A nanobody against a HigA family antidote from Duganella

The surface this nanobody covers is mostly helical, with hydrophobic side chains flanked by acidic and basic ones and by short stretches of loop. It belongs to an addiction module HigA family antidote from Duganella. All structures and outcomes here come from computation, and none from experiment.

Target sequence: MIEDKMRPIHPGEILREDFMVPLKMKPAAFATVLDLPLPVLSDVLNEKRSISAEIAAHIVRHFGGHVDFWLRLQKSYDDKTASLKPGQPGPARPAASS

Starting nanobody: EVQLVESGGGLVQPGGSLRLSCAASGRTDEIYLMGWFRQAPGQEREFVALIERRTGVTDYSDSAKGRFTISRDNAKNTVYLQMNSLKPEDTGVYFCAALGYSSGGEYYWGQGTQVTVSS

Co-folded model of the target and the binder:
């Protein structure tokens, strides 16, 4: 089994490059189509905001597919970028208590 | 519209391998996601694997991870599912699926190809 060695791909890249750009939409028009506030959508498109379940639901309502696809894509991005931030200690495991 | 044709199914012994192919035709320029679902008798169709056409990003079900590999050849509008270490539980009809950004939210489906894993 080969580990996934692809670069981290933010869901915003897919929204921008596979939807907005081919549909020739500007960000404001795209936000209207998805029924999302433009600042929220812009942050996703610029890869500054994670796709939440709520945002994914808006995407799926218009373009179809499954919310879980977007959430798993975001998790994959988060996992890969967390491993690219060395030196960050994990939170201490809480001591067991009765 | 988009049409999907699967091939490569068959009968194989446990532990064996098969490679499925799915060729897309028609309005293929709109397709951003392709992949595979499967359905055993009396069960609902379940997700197996997906690949995003432009980036090659893949997504696998837990049952497929480590044993199955999805890949694509964009020049031929074709995706492949390499299935290794096959188990009787993998038996079912495997459907190619595609999603386009203009499909109205619906998957396009192939007719399916039978995979049978039995000794």
């Amino acid at each position: 089994m080969i580990e996934d060695k692809m670069r981290p791909i933010h869901p915003g890249e897919i929204l921008r490059e596979d939807f907005m750009v081919p549909l020739k939409m500007k960000p404001a028009a795209f936000a209207t189509v998805l029924d999302l506030p433009l600042p929220v959508l812009s942050d996703v498109l610029n890869e500054k905001r994670s796709i939440s379940a709520e945002i994914a639901a808006h995407i799926v309502r218009h373009f179809g597919g499954h919310v879980d696809f977007w959430l798993r894509l975001q998790k994959s991005y988060d996992d890969k970028t967390a491993s690219l931030k060395p030196g960050q200690p994990g939170p201490a495991r809480p001591a067991a208590s009765s | 519209e988009v049409q999907l044709v699967e091939s490569g199914g068959g009968l194989v012994q446990p532990g064996g391998s098969l490679r499925l192919s799915c060729a897309a035709s028609g309005r293929t320029d709109e397709i951003y996601l392709m992949g595979w679902f499967r359905q055993a008798p009396g069960q609902e169709r379940e997700f197996v694997a997906l690949i995003e056409r432009r980036t090659g990003v893949t997504d696998y079900s837990d049952s497929a991870k480590g044993r199955f590999t999805i890949s694509r050849d964009n020049a031929k509008n074709t995706v492949y599912l390499q299935m290794n270490s096959l188990k009787p539980e993998d038996t079912g009809v495997y459907f190619c699926a595609a999603l386009g950004y203009s499909s109205g939210g619906e998957y396009y489906w192939g007719q399916g190809t039978q995979v049978t894993v039995s000794s």

Residues are numbered sequentially along each chain, not by an antibody scheme. Each round modifies the best design so far, the incumbent, and is compared with it.

The first round makes the replacement Leu33Asp in CDR1, and the variant is a far poorer predicted binder. Leucine rests against the target's Phe69, whereas with aspartate no reliable complex emerges. A charge is probably costly beside that aromatic ring.

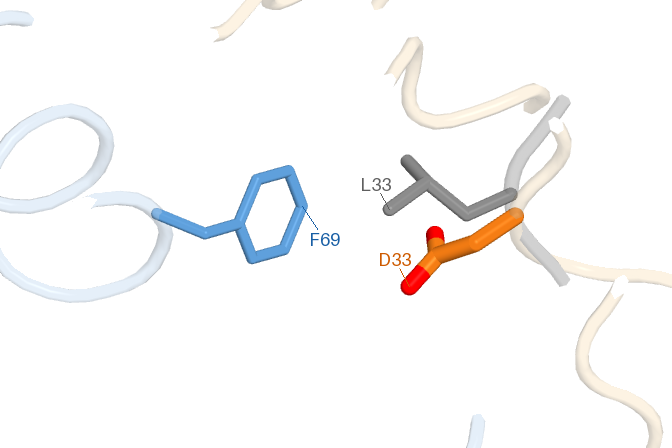
Leu33Asp beside the target's Phe69, with the old side chain gray, the new one orange and target residues blue. Dashes in these pictures mark polar contacts in a single prediction; the text counts only contacts that most of the models share.

Gly56Ile, in CDR2, ranks about the same. Neither residue holds a steady contact with the target, so the added bulk seems to go unused. A few contacts appear elsewhere, including binder Tyr32 against target Phe63, but the incumbent stays.

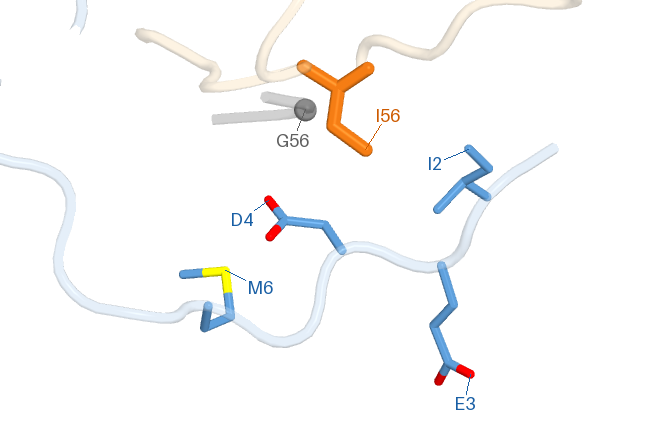
Gly56Ile with target residues Ile2, Glu3, Asp4 and Met6.

Arg54Lys in CDR2 with Leu99Tyr in CDR3 ranks far worse. Arginine lies along the target's Glu13, Glu17 and Asp18, forming salt bridges to Glu13 and Asp18, while Leu99 grazes target Phe63, Gly64 and Gly65. The variant cannot be placed with confidence. Lysine keeps the charge but lacks arginine's broad hydrogen-bonding group, and tyrosine may crowd the loop, so either could be responsible.

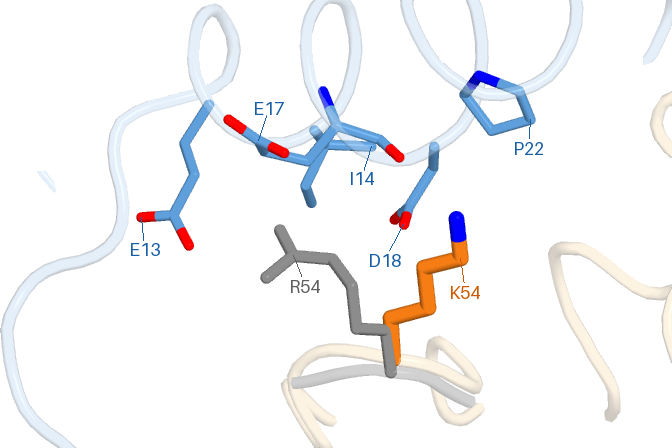
Arg54Lys, laid onto the earlier design's pose, near target Glu13, Glu17 and Asp18.

Leu33Met in CDR1 together with Tyr107Val in CDR3 underperforms in silico. The incumbent has Leu33 on the target's Phe69 and Tyr107 packed and hydrogen-bonded against its His66. Valine cannot make that bond, and methionine is more flexible than leucine, but without a dependable pose the effects cannot be separated.

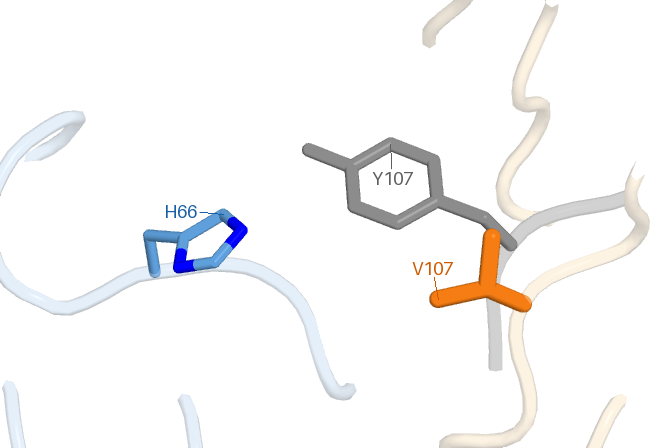
Tyr107Val beside target His66.

The next round combines Val57Ile in CDR2 with Leu99Gln and Gly100Asp in CDR3, and is predicted to be very damaging. Val57 sits on the target's Ile9, the CDR3 pair lightly brushes the region around its Phe63, and the variant finds no clear binding mode. Polar groups may be unwelcome there, or the loop may need glycine's flexibility.

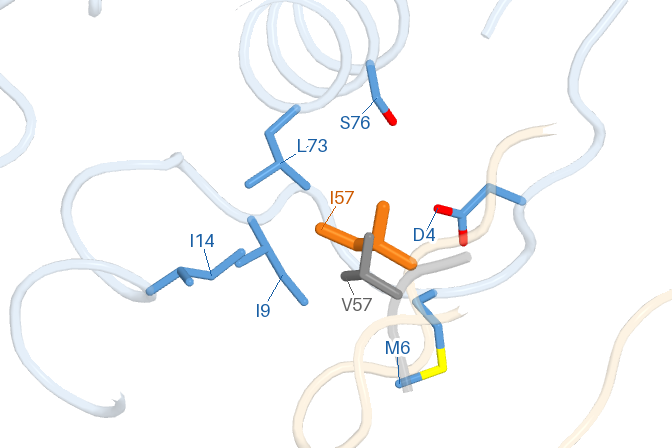
Val57Ile with target Met6, Ile9, Ile14 and Leu73.

With Arg54Val and Asp59Glu, both in CDR2, the nanobody is expected to be a much weaker binder. Valine cannot reproduce arginine's salt bridges to the target's acidic helix, and glutamate lengthens the side chain that pairs with target Arg72. The first looks more disruptive, but that is an inference, since no credible complex results.

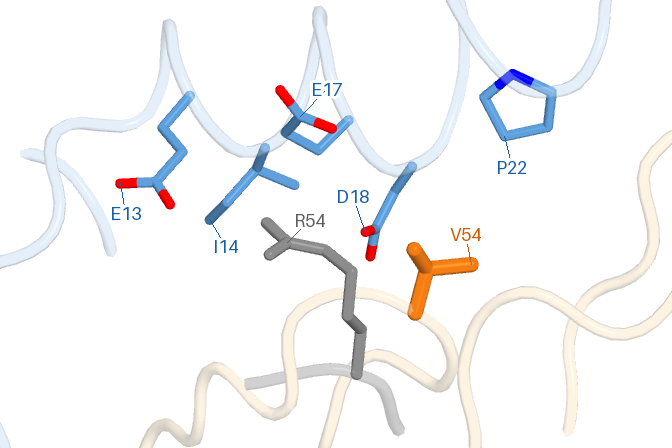
Arg54Val facing target Glu13, Glu17 and Asp18.

Thr55Met in CDR2 plus Gly105Phe in CDR3 leaves the ranking essentially unchanged. Methionine extends threonine's contact with target Ile9 to Glu13 and Ile14, and phenylalanine settles on target His62 and Phe63, where glycine hardly reached the surface. Meanwhile binder Arg54 trades its Glu13 salt bridge for a hydrogen bond to the Glu17 backbone. The extra packing brings no net gain, and neither replacement is kept.

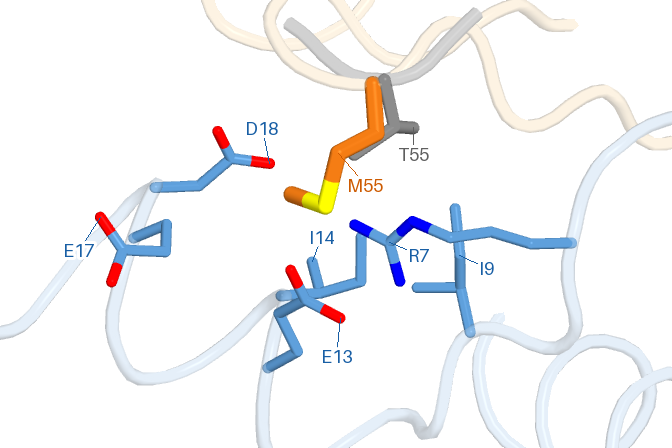
Thr55Met among target Ile9, Glu13 and Ile14.

Glu52Thr in CDR2, with Gly105Ser and Tyr107His in CDR3, gives a far better predicted binder, which becomes the incumbent. Glutamate lay on the target's Ile14, close to the like charge of its Asp18, and threonine makes only glancing contact there. Serine just reaches target Gly64, and histidine gives up the hold on His66. The pose shifts: binder Arg54 loses its salt bridges and moves away from the positive charge of target Arg7, the backbones of binder Arg53 and Arg54 hydrogen-bond to Asp18, and Arg54 also bonds to the Glu17 backbone. Relief of repulsion at Asp18 is a plausible cause, though no replacement is tested alone.

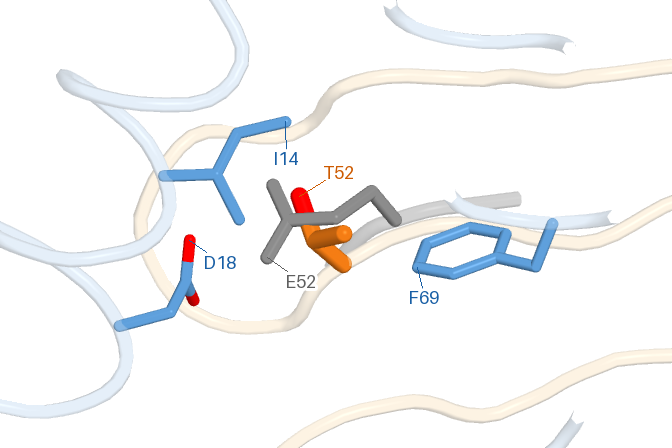
Glu52Thr near target Ile14, Asp18 and Phe69.

Thr52Phe in CDR2, paired with the CDR3 reversion His107Tyr, ranks better and is carried forward. Where threonine scarcely reached the target, phenylalanine nestles among its Ile14, Asp18, Phe19, Phe69 and Trp70. The restored tyrosine only skims target Gly65, so filling this largely hydrophobic hollow is the likelier explanation. The gain comes despite binder Leu33 leaving Phe69, Leu99 leaving Gly65 and Arg53 losing its bond to Asp18.

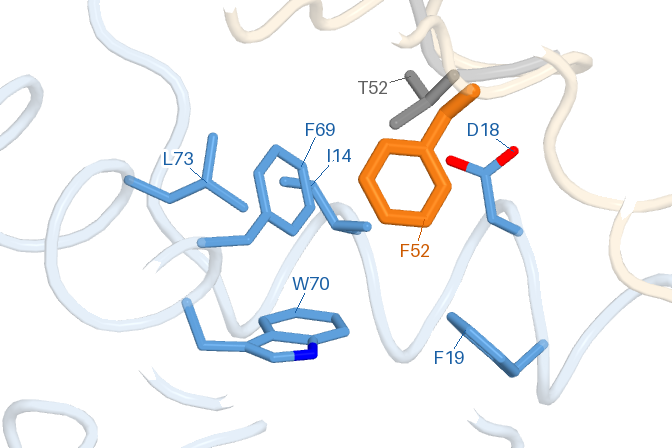
Thr52Phe among target Ile14, Asp18, Phe19, Phe69, Trp70 and Leu73.

Ser105Gln in CDR3 is predicted to be tolerated, with no real gain. Serine lies at the fringe of target Val60 and Gly64, and the longer glutamine hydrogen-bonds to the Val60 backbone. Such a bond may do little more than replace one with water. Serine stays.

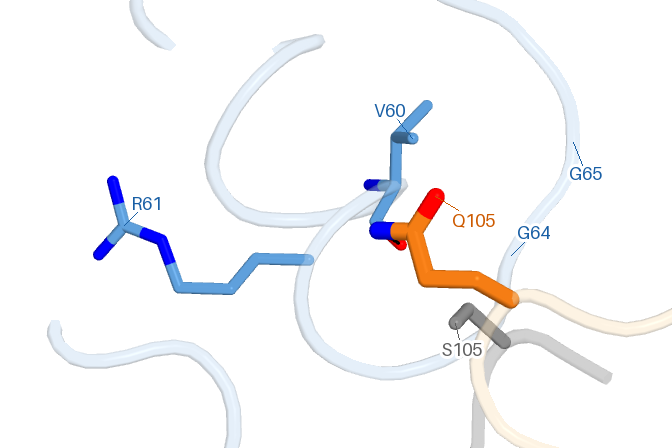
Ser105Gln near target Val60, Arg61, Gly64 and Gly65.

The single CDR3 replacement Tyr101Val ranks far worse. Tyrosine packs against the target's Asp18, Phe19, Pro22 and Leu23 and hydrogen-bonds to the Asp18 backbone. Valine keeps the hydrophobic partners but loses both the bond and the packing at Asp18. Hydrophobicity alone is apparently insufficient, and the site seems to need tyrosine's reach and hydrogen bond.

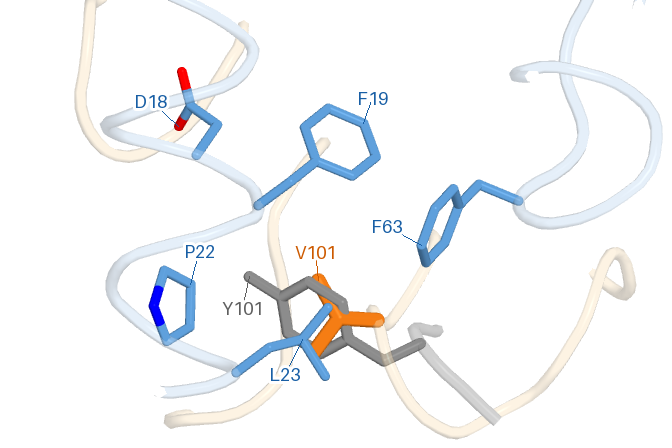
Tyr101Val against target Asp18, Phe19, Pro22 and Leu23.

Phe52Ser and Thr55Arg, together in CDR2, underperform badly in silico. Serine hydrogen-bonds to target Asp18 but vacates the hydrophobic hollow. Arginine gains a salt bridge to target Glu13, yet sacrifices threonine's side-chain bond to Asp18 and approaches the like-charged Arg7. Binder Leu33 regains target Phe69, while Tyr101 slips off Pro22. The new contacts seem a poor exchange for the buried ring, although both replacements may contribute.

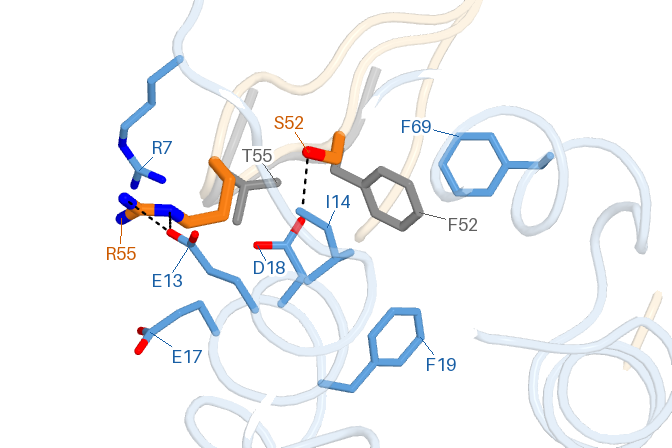
Thr55Arg and Phe52Ser with target Arg7, Glu13, Ile14, Asp18, Phe19 and Phe69.

Leu50Val and Gly56Asn in CDR2, with Gly104Arg in CDR3, rank level with the incumbent, which is retained. Valine meets the target's Phe69 as leucine does, position 56 remains on the edge of target Met6, and position 104 has no steady partner either way. The interface is much as before.

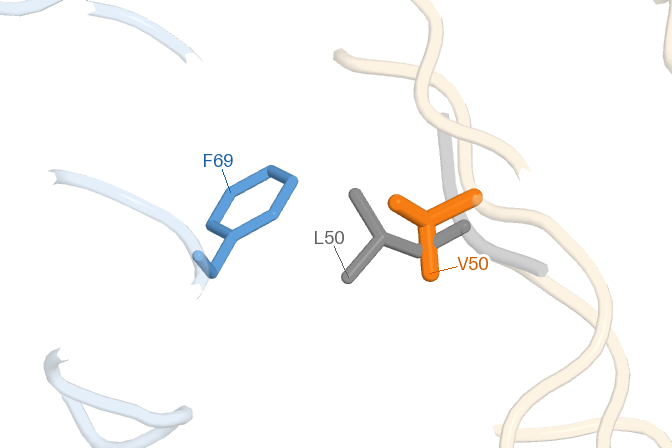
Leu50Val beside target Phe69.

Asp59Val in CDR2 is predicted to be advantageous and gives a new incumbent. Aspartate lay against target Phe69 and formed a salt bridge with Arg72, whereas valine packs on Arg72 and Leu73. The binder's framework also takes up that arginine: Phe47 packs against it, the Tyr60 backbone hydrogen-bonds to it, and Asp62 supplies a salt bridge. Removing the charge at 59 seems to free Arg72 for these partners while adding a nonpolar contact.

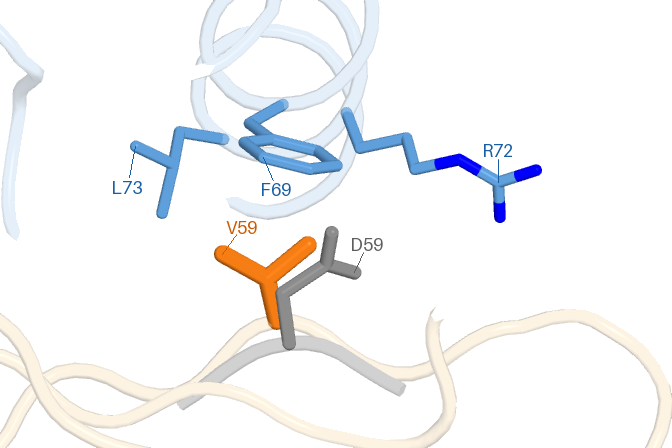
Asp59Val with target Phe69, Arg72 and Leu73.

For Leu50Phe with Val59Ala, both in CDR2, the prediction is no appreciable change. Alanine loses valine's contacts with target Arg72 and Leu73, but phenylalanine covers Leu73 as well as Phe69, and binder Tyr107 regains its bond to target His66. The larger residue may compensate for the smaller. The incumbent stands.

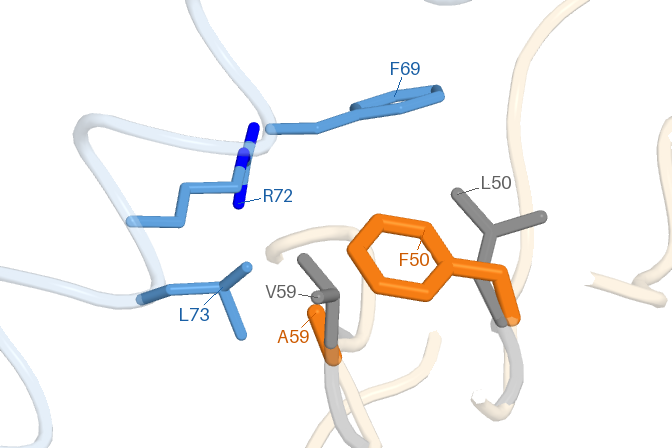
Leu50Phe and Val59Ala near target Phe69, Arg72 and Leu73.

Tyr101Met, Ser105Phe and Tyr107Arg, all in CDR3, make a much poorer predicted binder. In the incumbent, Tyr101 bonds to the target's Asp18 backbone and lies across its Phe19, Pro22, Leu23 and Phe63, while the other positions are peripheral. The variant has no trustworthy pose. Losing Tyr101 is the leading suspect, given the valine result and the earlier tolerance of Phe105.

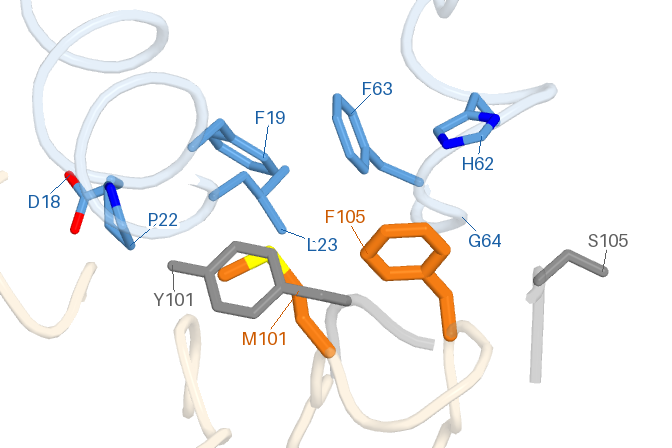
Tyr101Met and Ser105Phe with target Asp18, Phe19, Pro22, Leu23, His62 and Phe63.

Phe52Asp in CDR2 with Tyr101Phe in CDR3 ranks far worse. Aspartate replaces the ring in the hollow with a charge that would sit near target Asp18, and phenylalanine lacks the hydroxyl for bonding to that residue's backbone. No convincing complex forms in the prediction, and the cost of the hydroxyl alone remains unknown.

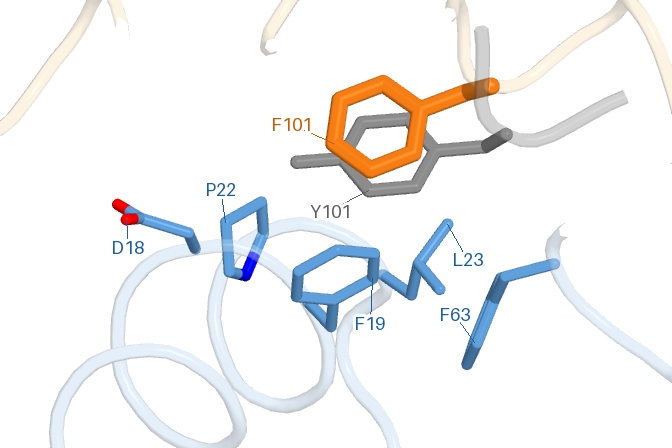
Tyr101Phe by target Asp18, Phe19, Pro22, Leu23 and Phe63.

The best design overall is the one produced by the Asp59Val round. It carries Glu52Phe, Asp59Val and Gly105Ser relative to the start, ranks far better, and has a confidently predicted interface.

Final nanobody: EVQLVESGGGLVQPGGSLRLSCAASGRTDEIYLMGWFRQAPGQEREFVALIFRRTGVTVYSDSAKGRFTISRDNAKNTVYLQMNSLKPEDTGVYFCAALGYSSGSEYYWGQGTQVTVSS

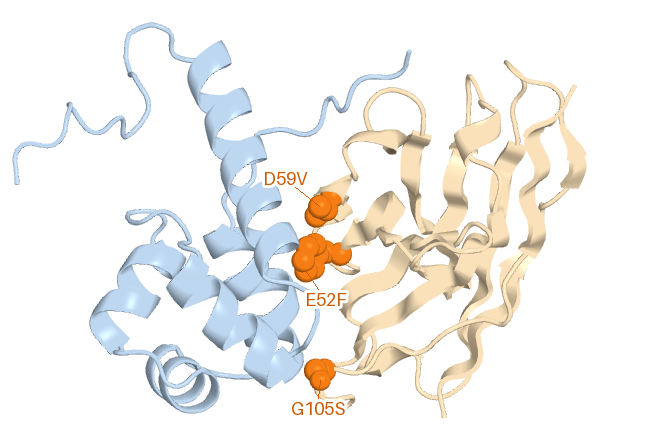
The final complex, with the target pale blue, the binder pale orange and side chains that differ from the start as orange spheres.

Against this target, the predictions favor an aromatic ring at binder position 52, filling the hollow formed by target Ile14, Asp18, Phe19, Trp70 and Leu73. They favor tyrosine at 101, spanning target Phe19, Pro22, Leu23 and Phe63 while bonding to the Asp18 backbone. Between them, binder Arg54 and Thr55 engage target Glu17 and Asp18 through hydrogen bonds and an Arg54 salt bridge to Glu17, though neither is varied alone. A small nonpolar residue suits position 59, leaving target Arg72 to the framework's Phe47, Tyr60 and Asp62. Binder Tyr32 on target Phe19 and Phe63, Val57 on Ile9 and Ile14, and a hydrophobic residue at 50 on Phe69 complete the main contacts.

The predictions disfavor acidic side chains at binder positions 33, 52 and 59, and any loss of the large rings at 52 and 101. Positions 56, 104 and 105 accept varied side chains, but extra bulk or hydrogen bonds there bring no clear predicted benefit.